# Reshaping a nanobody's interface with a staphylococcal TetR-like domain

The surface this nanobody covers is a helical face of a TetR-like C-terminal domain-containing protein from Staphylococcus, where nonpolar side chains lie between polar and charged ones. All structures here are computed, and every gain or loss in binding is a prediction, never a measurement.

Target: MAKSEDNEKALREILYVIDDQYTILKTLFKRSYLNIVKQTLSKKMRDNMNQENNEITIQFLSSAVVGIIVWWIEASKPCDIDTLTTELSVLLEPHSKHL

Starting nanobody: QVQLVESGGGLVQPGGSLRLSCAASGFTSSSYLMGWFRQDPGKEREFVAALLPVLGIAAYADSVKGRFTISRDNAKNTLYLQMNNPKPEDTAVYYCARLRRGGYYDEAEDYDYWGQGTQVTVSS

Backbone model:
Amino acid sequence: MAKSEDNEKALREILYVIDDQYTILKTLFKRSYLNIVKQTLSKKMRDNMNQENNEITIQFLSSAVVGIIVWWIEASKPCDIDTLTTELSVLLEPHSKHL
Amino acid sequence: QVQLVESGGGLVQPGGSLRLSCAASGFTSSSYLMGWFRQDPGKEREFVAALLPVLGIAAYADSVKGRFTISRDNAKNTLYLQMNNPKPEDTAVYYCARLRRGGYYDEAEDYDYWGQGTQVTVSS
Repeated sequence: MAKSEDNEKALREILYVIDDQYTILKTLFKRSYLNIVKQTLSKKMRDNMNQENNEITIQFLSSAVVGIIVWWIEASKPCDIDTLTTELSVLLEPHSKHL
Repeated sequence: QVQLVESGGGLVQPGGSLRLSCAASGFTSSSYLMGWFRQDPGKEREFVAALLPVLGIAAYADSVKGRFTISRDNAKNTLYLQMNNPKPEDTAVYYCARLRRGGYYDEAEDYDYWGQGTQVTVSS
């Protein structure tokens, strides 16, 4: 019952850190640090996932979340952070047992 | 009162190592982007390294990548620069600094607080 709300709260906390550091992260993309940022975000996503999942599932979900975050930064915050959190939570709901 | 105090500078041989420290007071250093800059006499300050708050991502000038490492000890509110395999061109006064909100991490003019500096001399 509370698992999807717990997952949304965890996602919101990560995304609020991203929003707070937006200017710095966007500058790092311009300085060829995109891969390091992706790797750091991917590690953070994987560390928050159920470790009993197979590797393909872990890679699929972490890559999808990181891809959306990178897009949101590169597109100069095309929606506010609360909208991003809600929409991403909806997309992740069918996979909540893996989170 | 915000204060940054560098230490650990000195004479080092090429190929050796040296660790610089920056003790922060008056603020929590892990809540800000912190950076290291260096300056030769008669030249402008040059970006060396920066450490992002929270995520801990480090950025480096190309001239020091693979040789220098920036890090932080949150319990001591202290920033470090580990200088491995220094070269004569690394000789400079090294400054630690705090980035203002909305600033660019590699632009010295975007840093609002600076230490007094510590001299590093790499013998030739």

Residues are numbered sequentially along each chain, without an antibody numbering scheme. Initially, the binder's L33 in CDR1, L52 in CDR2 and L99 in CDR3 converge on the target's I24. Other CDR2 residues cover the target's V17, L25, Y33, V37 and T40, while CDR3 lies along T27 and L28 and forms salt bridges with D20 and R31. Each candidate changes the binder and is compared with the incumbent, the best design so far.

## The CDR3 contacts and position 53 of CDR2

The first candidate, R101S+Y105P, scores far below the starting design. Serine cannot replace R101's salt bridge to the target's D20, and proline lacks the broad ring that Y105 lays against the target's T27, L28 and R31. No reliable pose emerges, and the effects of the two changes cannot be separated.

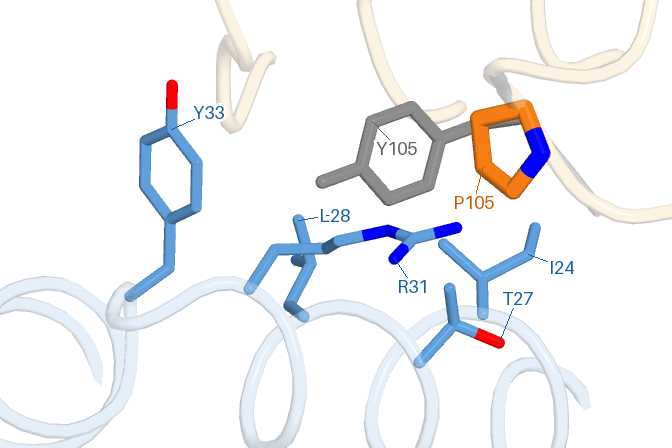
Y105P, laid onto the earlier pose near the target's T27, L28 and R31, with the old side chain gray, the new one orange and target residues blue. In every panel, a dashed line is a polar contact in that particular model; the description keeps to bonds found in a majority of the models.

With L99S+Y105H, predicted binding is also much weaker. Serine removes the leucine that meets the target's I24, and histidine offers T27, L28 and R31 a smaller, more polar ring. The complex is too uncertain to read, though lost nonpolar contact is a plausible cause.

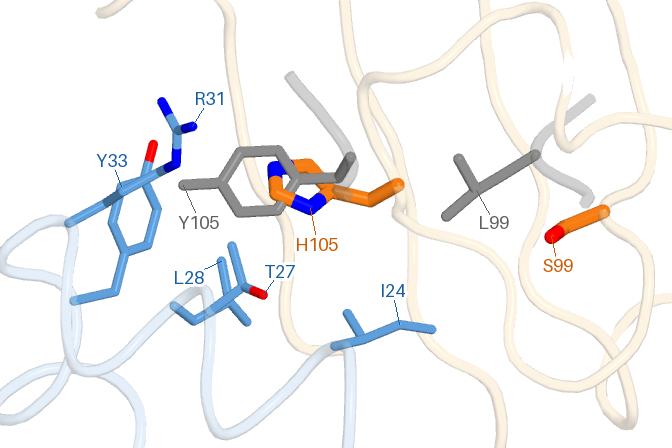
Y105H and L99S with the target's I24, T27, L28, R31 and Y33.

P53L alone greatly underperforms in silico. The binder's P53 hydrogen-bonds through its backbone to the target's Q21. Leucine loosens proline's constraint on the loop, but without a dependable pose the reason for the loss stays open.

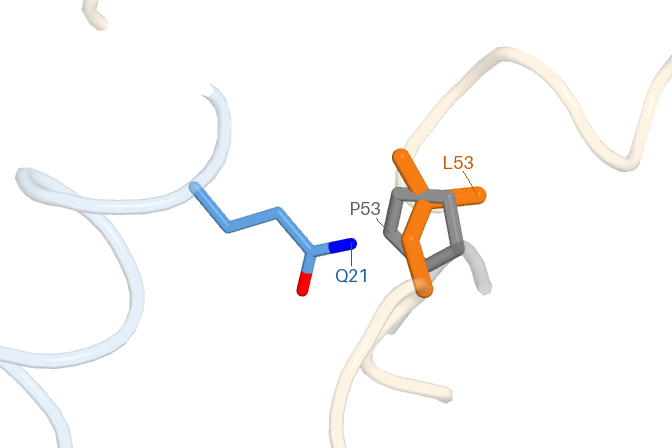
P53L, laid onto the earlier pose beside the target's Q21.

P53W+Y105P is a far better predicted binder and becomes the incumbent. W53 makes no consistent target contact, while P105 sits against the target's L28 and Y33. The binder's V54 now reaches the target's Q21, L55 reaches I18 and Y104 reaches R31. In exchange, the binder's L52 leaves L28, and Y60 loses its backbone hydrogen bond to Y33.

The loops appear to have settled differently, and neither change can take the credit alone. Proline is evidently not essential at 53, and the value of Y105P seems to depend on what accompanies it.

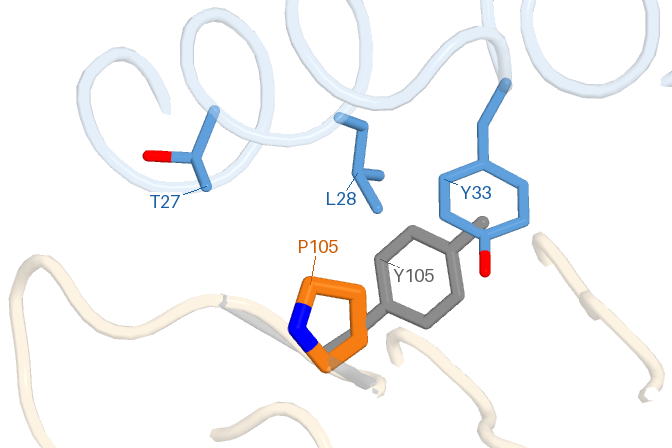
Y105P near the target's T27, L28 and Y33, with the old binder laid onto the new pose.

## Around the target's R31, I24 and V17

D106Q scores far below the new incumbent. In CDR3, D106 rests against the target's R31 and forms a salt bridge with it. Glutamine can hydrogen-bond but carries no charge, and the binder is no longer placed with confidence. This single change suggests that the charge pairing matters.

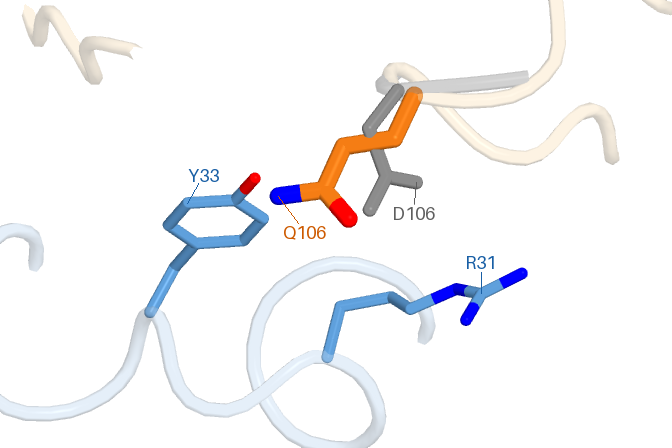
D106Q, laid onto the earlier pose near the target's R31 and Y33.

Predicted binding drops steeply with L52D+Y104K. The binder's L52 lies against the target's I24 and L25, an unwelcoming place for a carboxylate. Lysine replaces a ring that covers the target's T27 and R31, potentially bringing like charges together. Either could explain why no trustworthy pose appears.

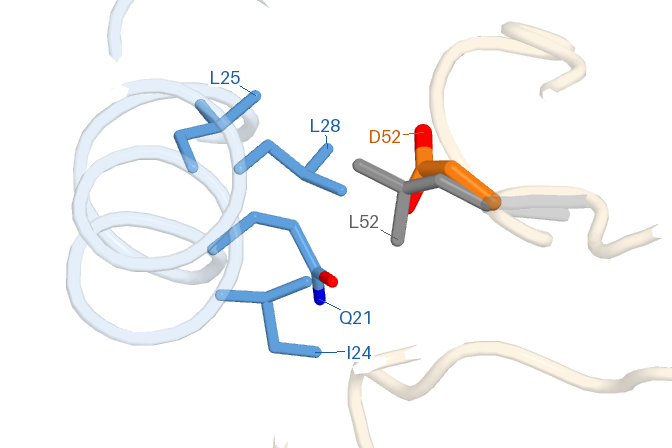
L52D, laid onto the earlier pose among the target's Q21, I24, L25 and L28.

L33W+R101H is a much poorer predicted binder. The binder's L33 meets the target's I24, whereas R101 no longer has a stable contact in the incumbent. Crowding by tryptophan is therefore a reasonable suspicion, but the pose is unresolved and histidine may contribute.

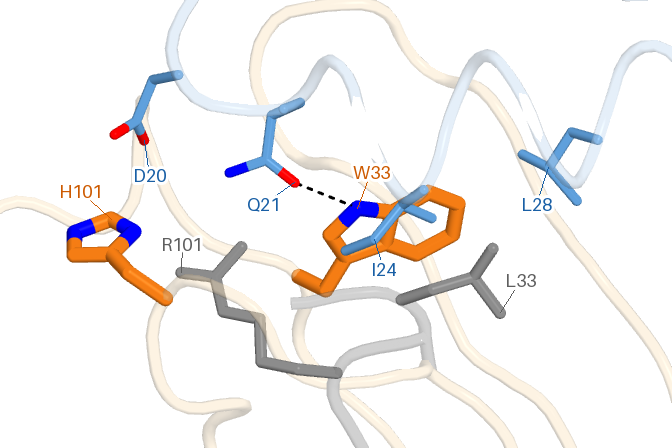
L33W and R101H with the target's D20, Q21, I24 and L28.

V54W+D106I likewise underperforms by a wide margin in silico, with no convincing pose. Tryptophan may be too large for the place V54 occupies against the target's V17 and Q21. Isoleucine gives up the salt bridge to the target's R31, as glutamine did, which might be enough in itself.

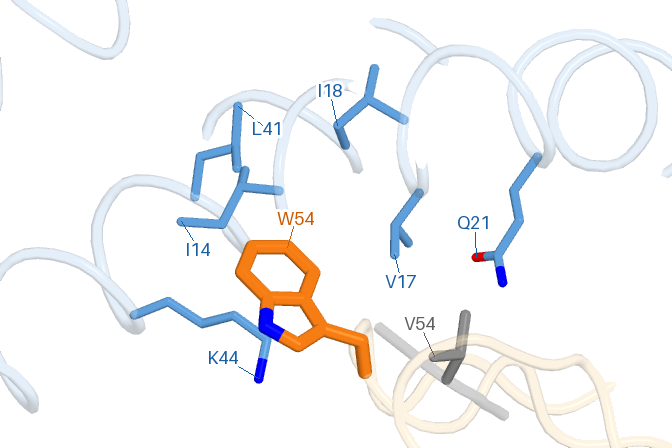
V54W near the target's V17, I18 and Q21.

## The polar rim at the target's Q21, T23 and T27

S31F scores below the incumbent. The binder's S31, in CDR1, only grazes the target's Q21, and phenylalanine finds no lasting partner. The binder's L55 gains contact with Q21, so the contacts do not readily explain the loss. Leaving a nonpolar ring exposed may carry a cost.

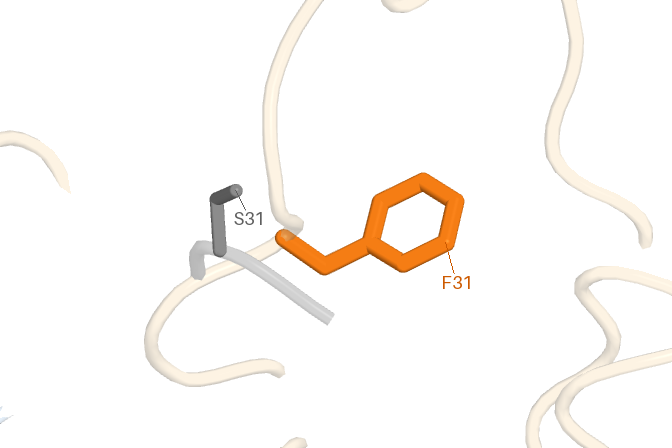
S31F, with the old binder laid onto the new pose and no target residue close enough to draw.

Predicted binding is stronger with R101S+G102N, which takes over as incumbent. S101 brushes the target's T23 and I24, and N102 stays as lightly engaged with T23 and T27 as glycine was. Elsewhere, the binder's S31 gains a backbone hydrogen bond to the target's Q21, and L55 also meets Q21. The binder's L52 loses L25, and D106 loses its close packing with R31.

Small polar residues may suit this edge, though the benefit looks indirect and belongs to the pair. R101S was also in the first candidate, but there it removed a salt bridge that this background already lacks.

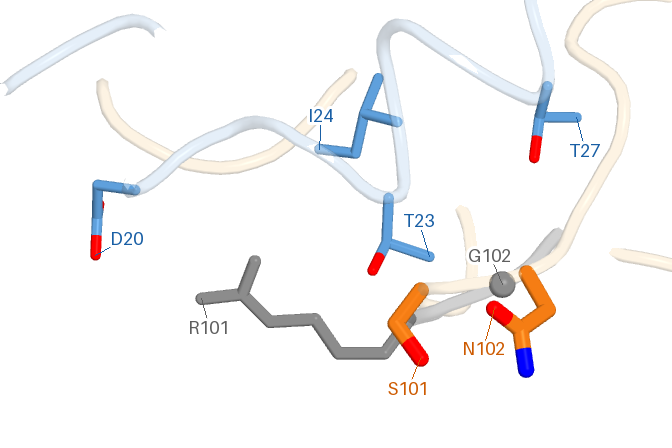
G102N and R101S beside the target's D20, T23, I24 and T27.

## CDR2 and its neighbors on the nonpolar face

A59V outperforms the incumbent in silico and is carried forward. Like alanine, valine at this CDR2 position sits against the target's Y33, and its extra methyl groups probably fit the ring more snugly. CDR3 responds too: G103 gains a backbone hydrogen bond to the target's T27, and D106 again nestles against R31.

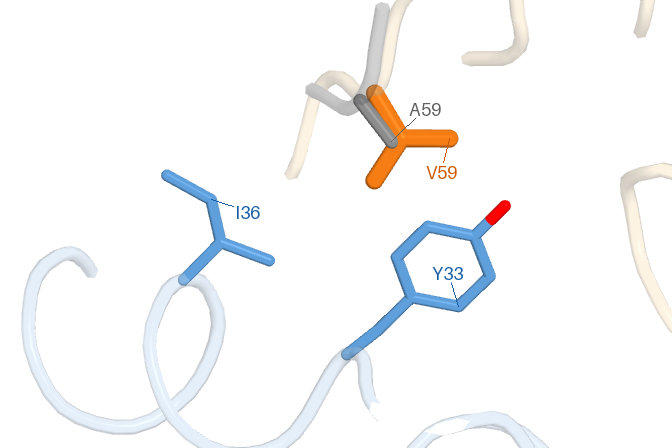
A59V next to the target's Y33 and I36.

L52Y+G103H scores far lower. Tyrosine keeps contact with the target's I24 but trades Q21 for L28, while H103 merely skims T27 and loses the backbone hydrogen bond. The binder's I57 gains L28 and D106 hydrogen-bonds to the target's Y33, yet the binder's L33 loses both I24 and L28. The larger side chains may be displacing contacts that already fit.

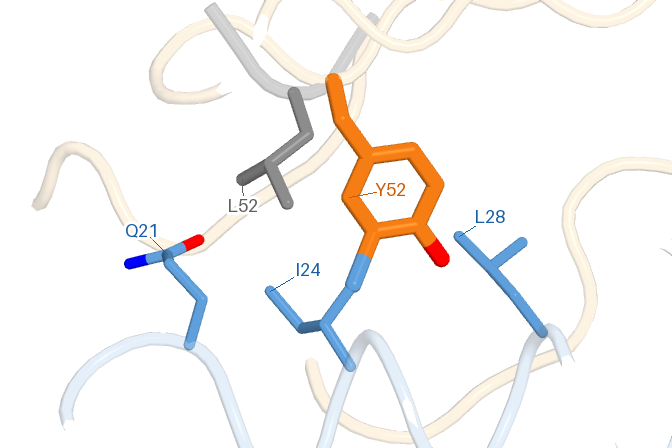
L52Y among the target's Q21, I24 and L28.

Y32F+A58I makes a far poorer predicted binder. In CDR1, F32 loses tyrosine's faint contact with the target's I24. In CDR2, I58 remains as marginal to the target's I36 as alanine was. The binder's L33 again lets go of I24 and L28, and L52 swaps Q21 for L28, suggesting that peripheral changes can disturb the center.

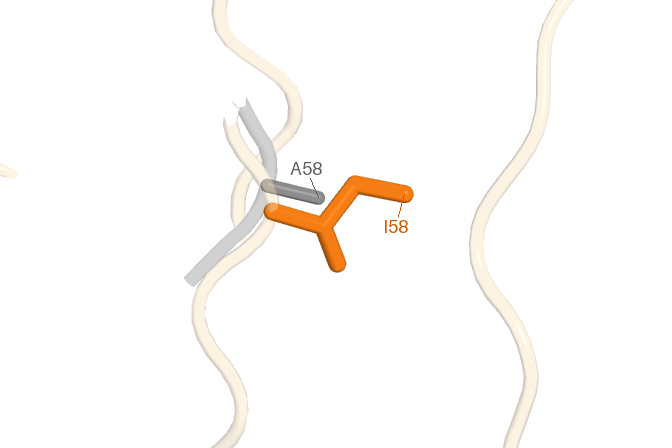
A58I, with no target residue close enough to draw.

Predicted binding is weaker with I57F. Isoleucine lies against the target's V37 and T40, whereas phenylalanine keeps V37, leaves T40 and spreads over L28, Y33 and I36. The binder's D106 gains a hydrogen bond to the target's Y33 but loses its packing with R31, and G103 loses its bond to T27. Wider contact in CDR2 apparently fails to repay what CDR3 gives up.

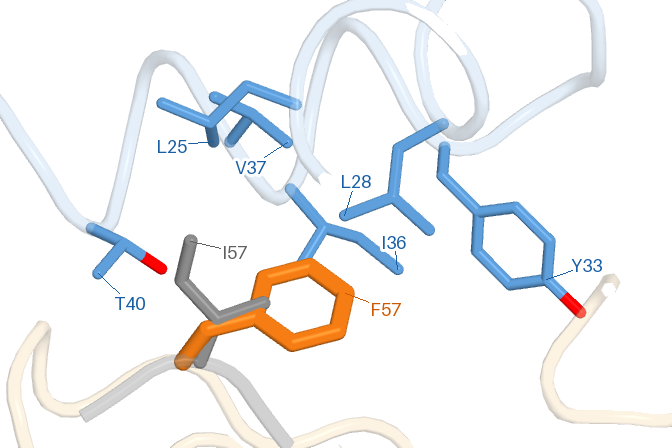
I57F with the target's L28, Y33, I36, V37 and T40.

Y32W+L55F falls far short of the incumbent in silico. W32 only fringes the target's Q21 and I24. F55 retains leucine's contacts with the target's V17, I18 and Q21 but exchanges L25 for L41. The binder's L52 moves from Q21 to L25, and S31 gains a hydrogen bond to Q21. These modest shifts do not account for so large a loss.

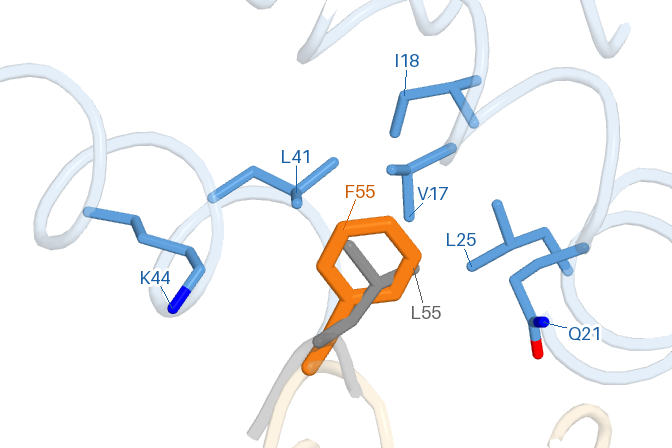
L55F among the target's V17, I18, Q21, L25 and L41.

I57R+Y104L scores far below the incumbent and yields no credible pose. Arginine brings a long, charged side chain to the target's V37 and T40, while leucine removes the aromatic face that covers T27 and R31. Both are plausible liabilities, and neither is tested alone.

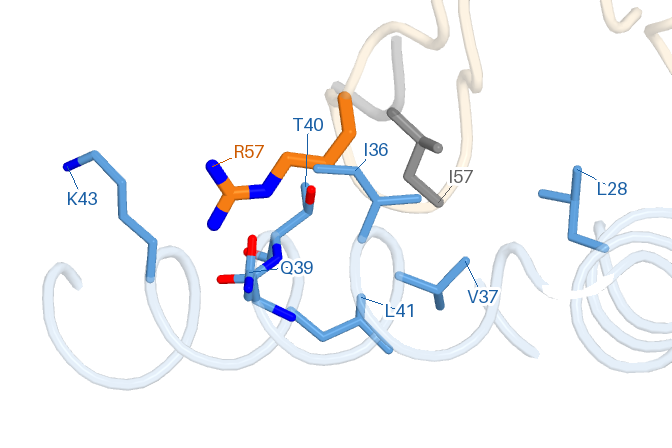
I57R, laid onto the earlier pose near the target's I36, V37 and T40.

## What this target wants from a binder

The best design combines P53W+A59V+R101S+G102N+Y105P. It is a far better predicted binder than the start, with a confidently modelled interface.

Final nanobody: QVQLVESGGGLVQPGGSLRLSCAASGFTSSSYLMGWFRQDPGKEREFVAALLWVLGIAVYADSVKGRFTISRDNAKNTLYLQMNNPKPEDTAVYYCARLRSNGYPDEAEDYDYWGQGTQVTVSS

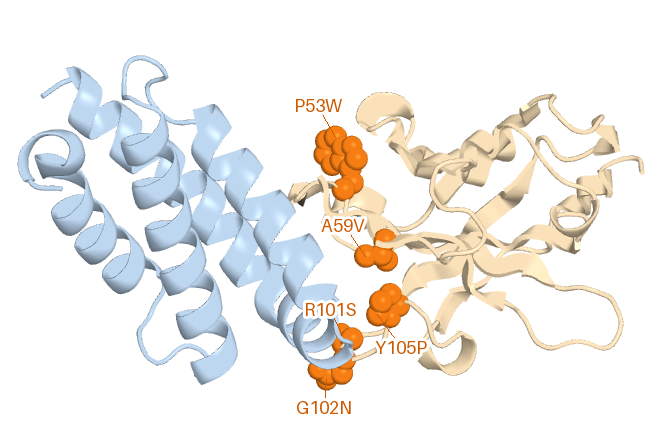
The final complex, with the target pale blue, the binder pale orange and side chains that differ from the start as orange spheres.

The predictions favor moderately sized aliphatic side chains across the nonpolar face. The binder's L33 and L52 cover the target's I24, V54 and L55 cover the region around V17 and Q21, I57 meets V37 and T40, and V59 meets Y33. The binder's P105 covers L28 and Y33, but is favored only in backgrounds containing W53.

Along the polar rim, they favor the binder's aromatic Y104 against the target's T27 and R31, with acidic D106 and E107 forming salt bridges to R31. The backbones of the binder's S31 and G103 hydrogen-bond to Q21 and T27, and small polar residues are accommodated at 101 and 102.

They disfavor removing the charge at binder position 106 and placing phenylalanine at 31 or 57. On the less certain evidence of paired changes, they also argue against aromatic rings at 33, 52, 54 and 55, charges at 52 and 57, and replacing Y32 or Y104.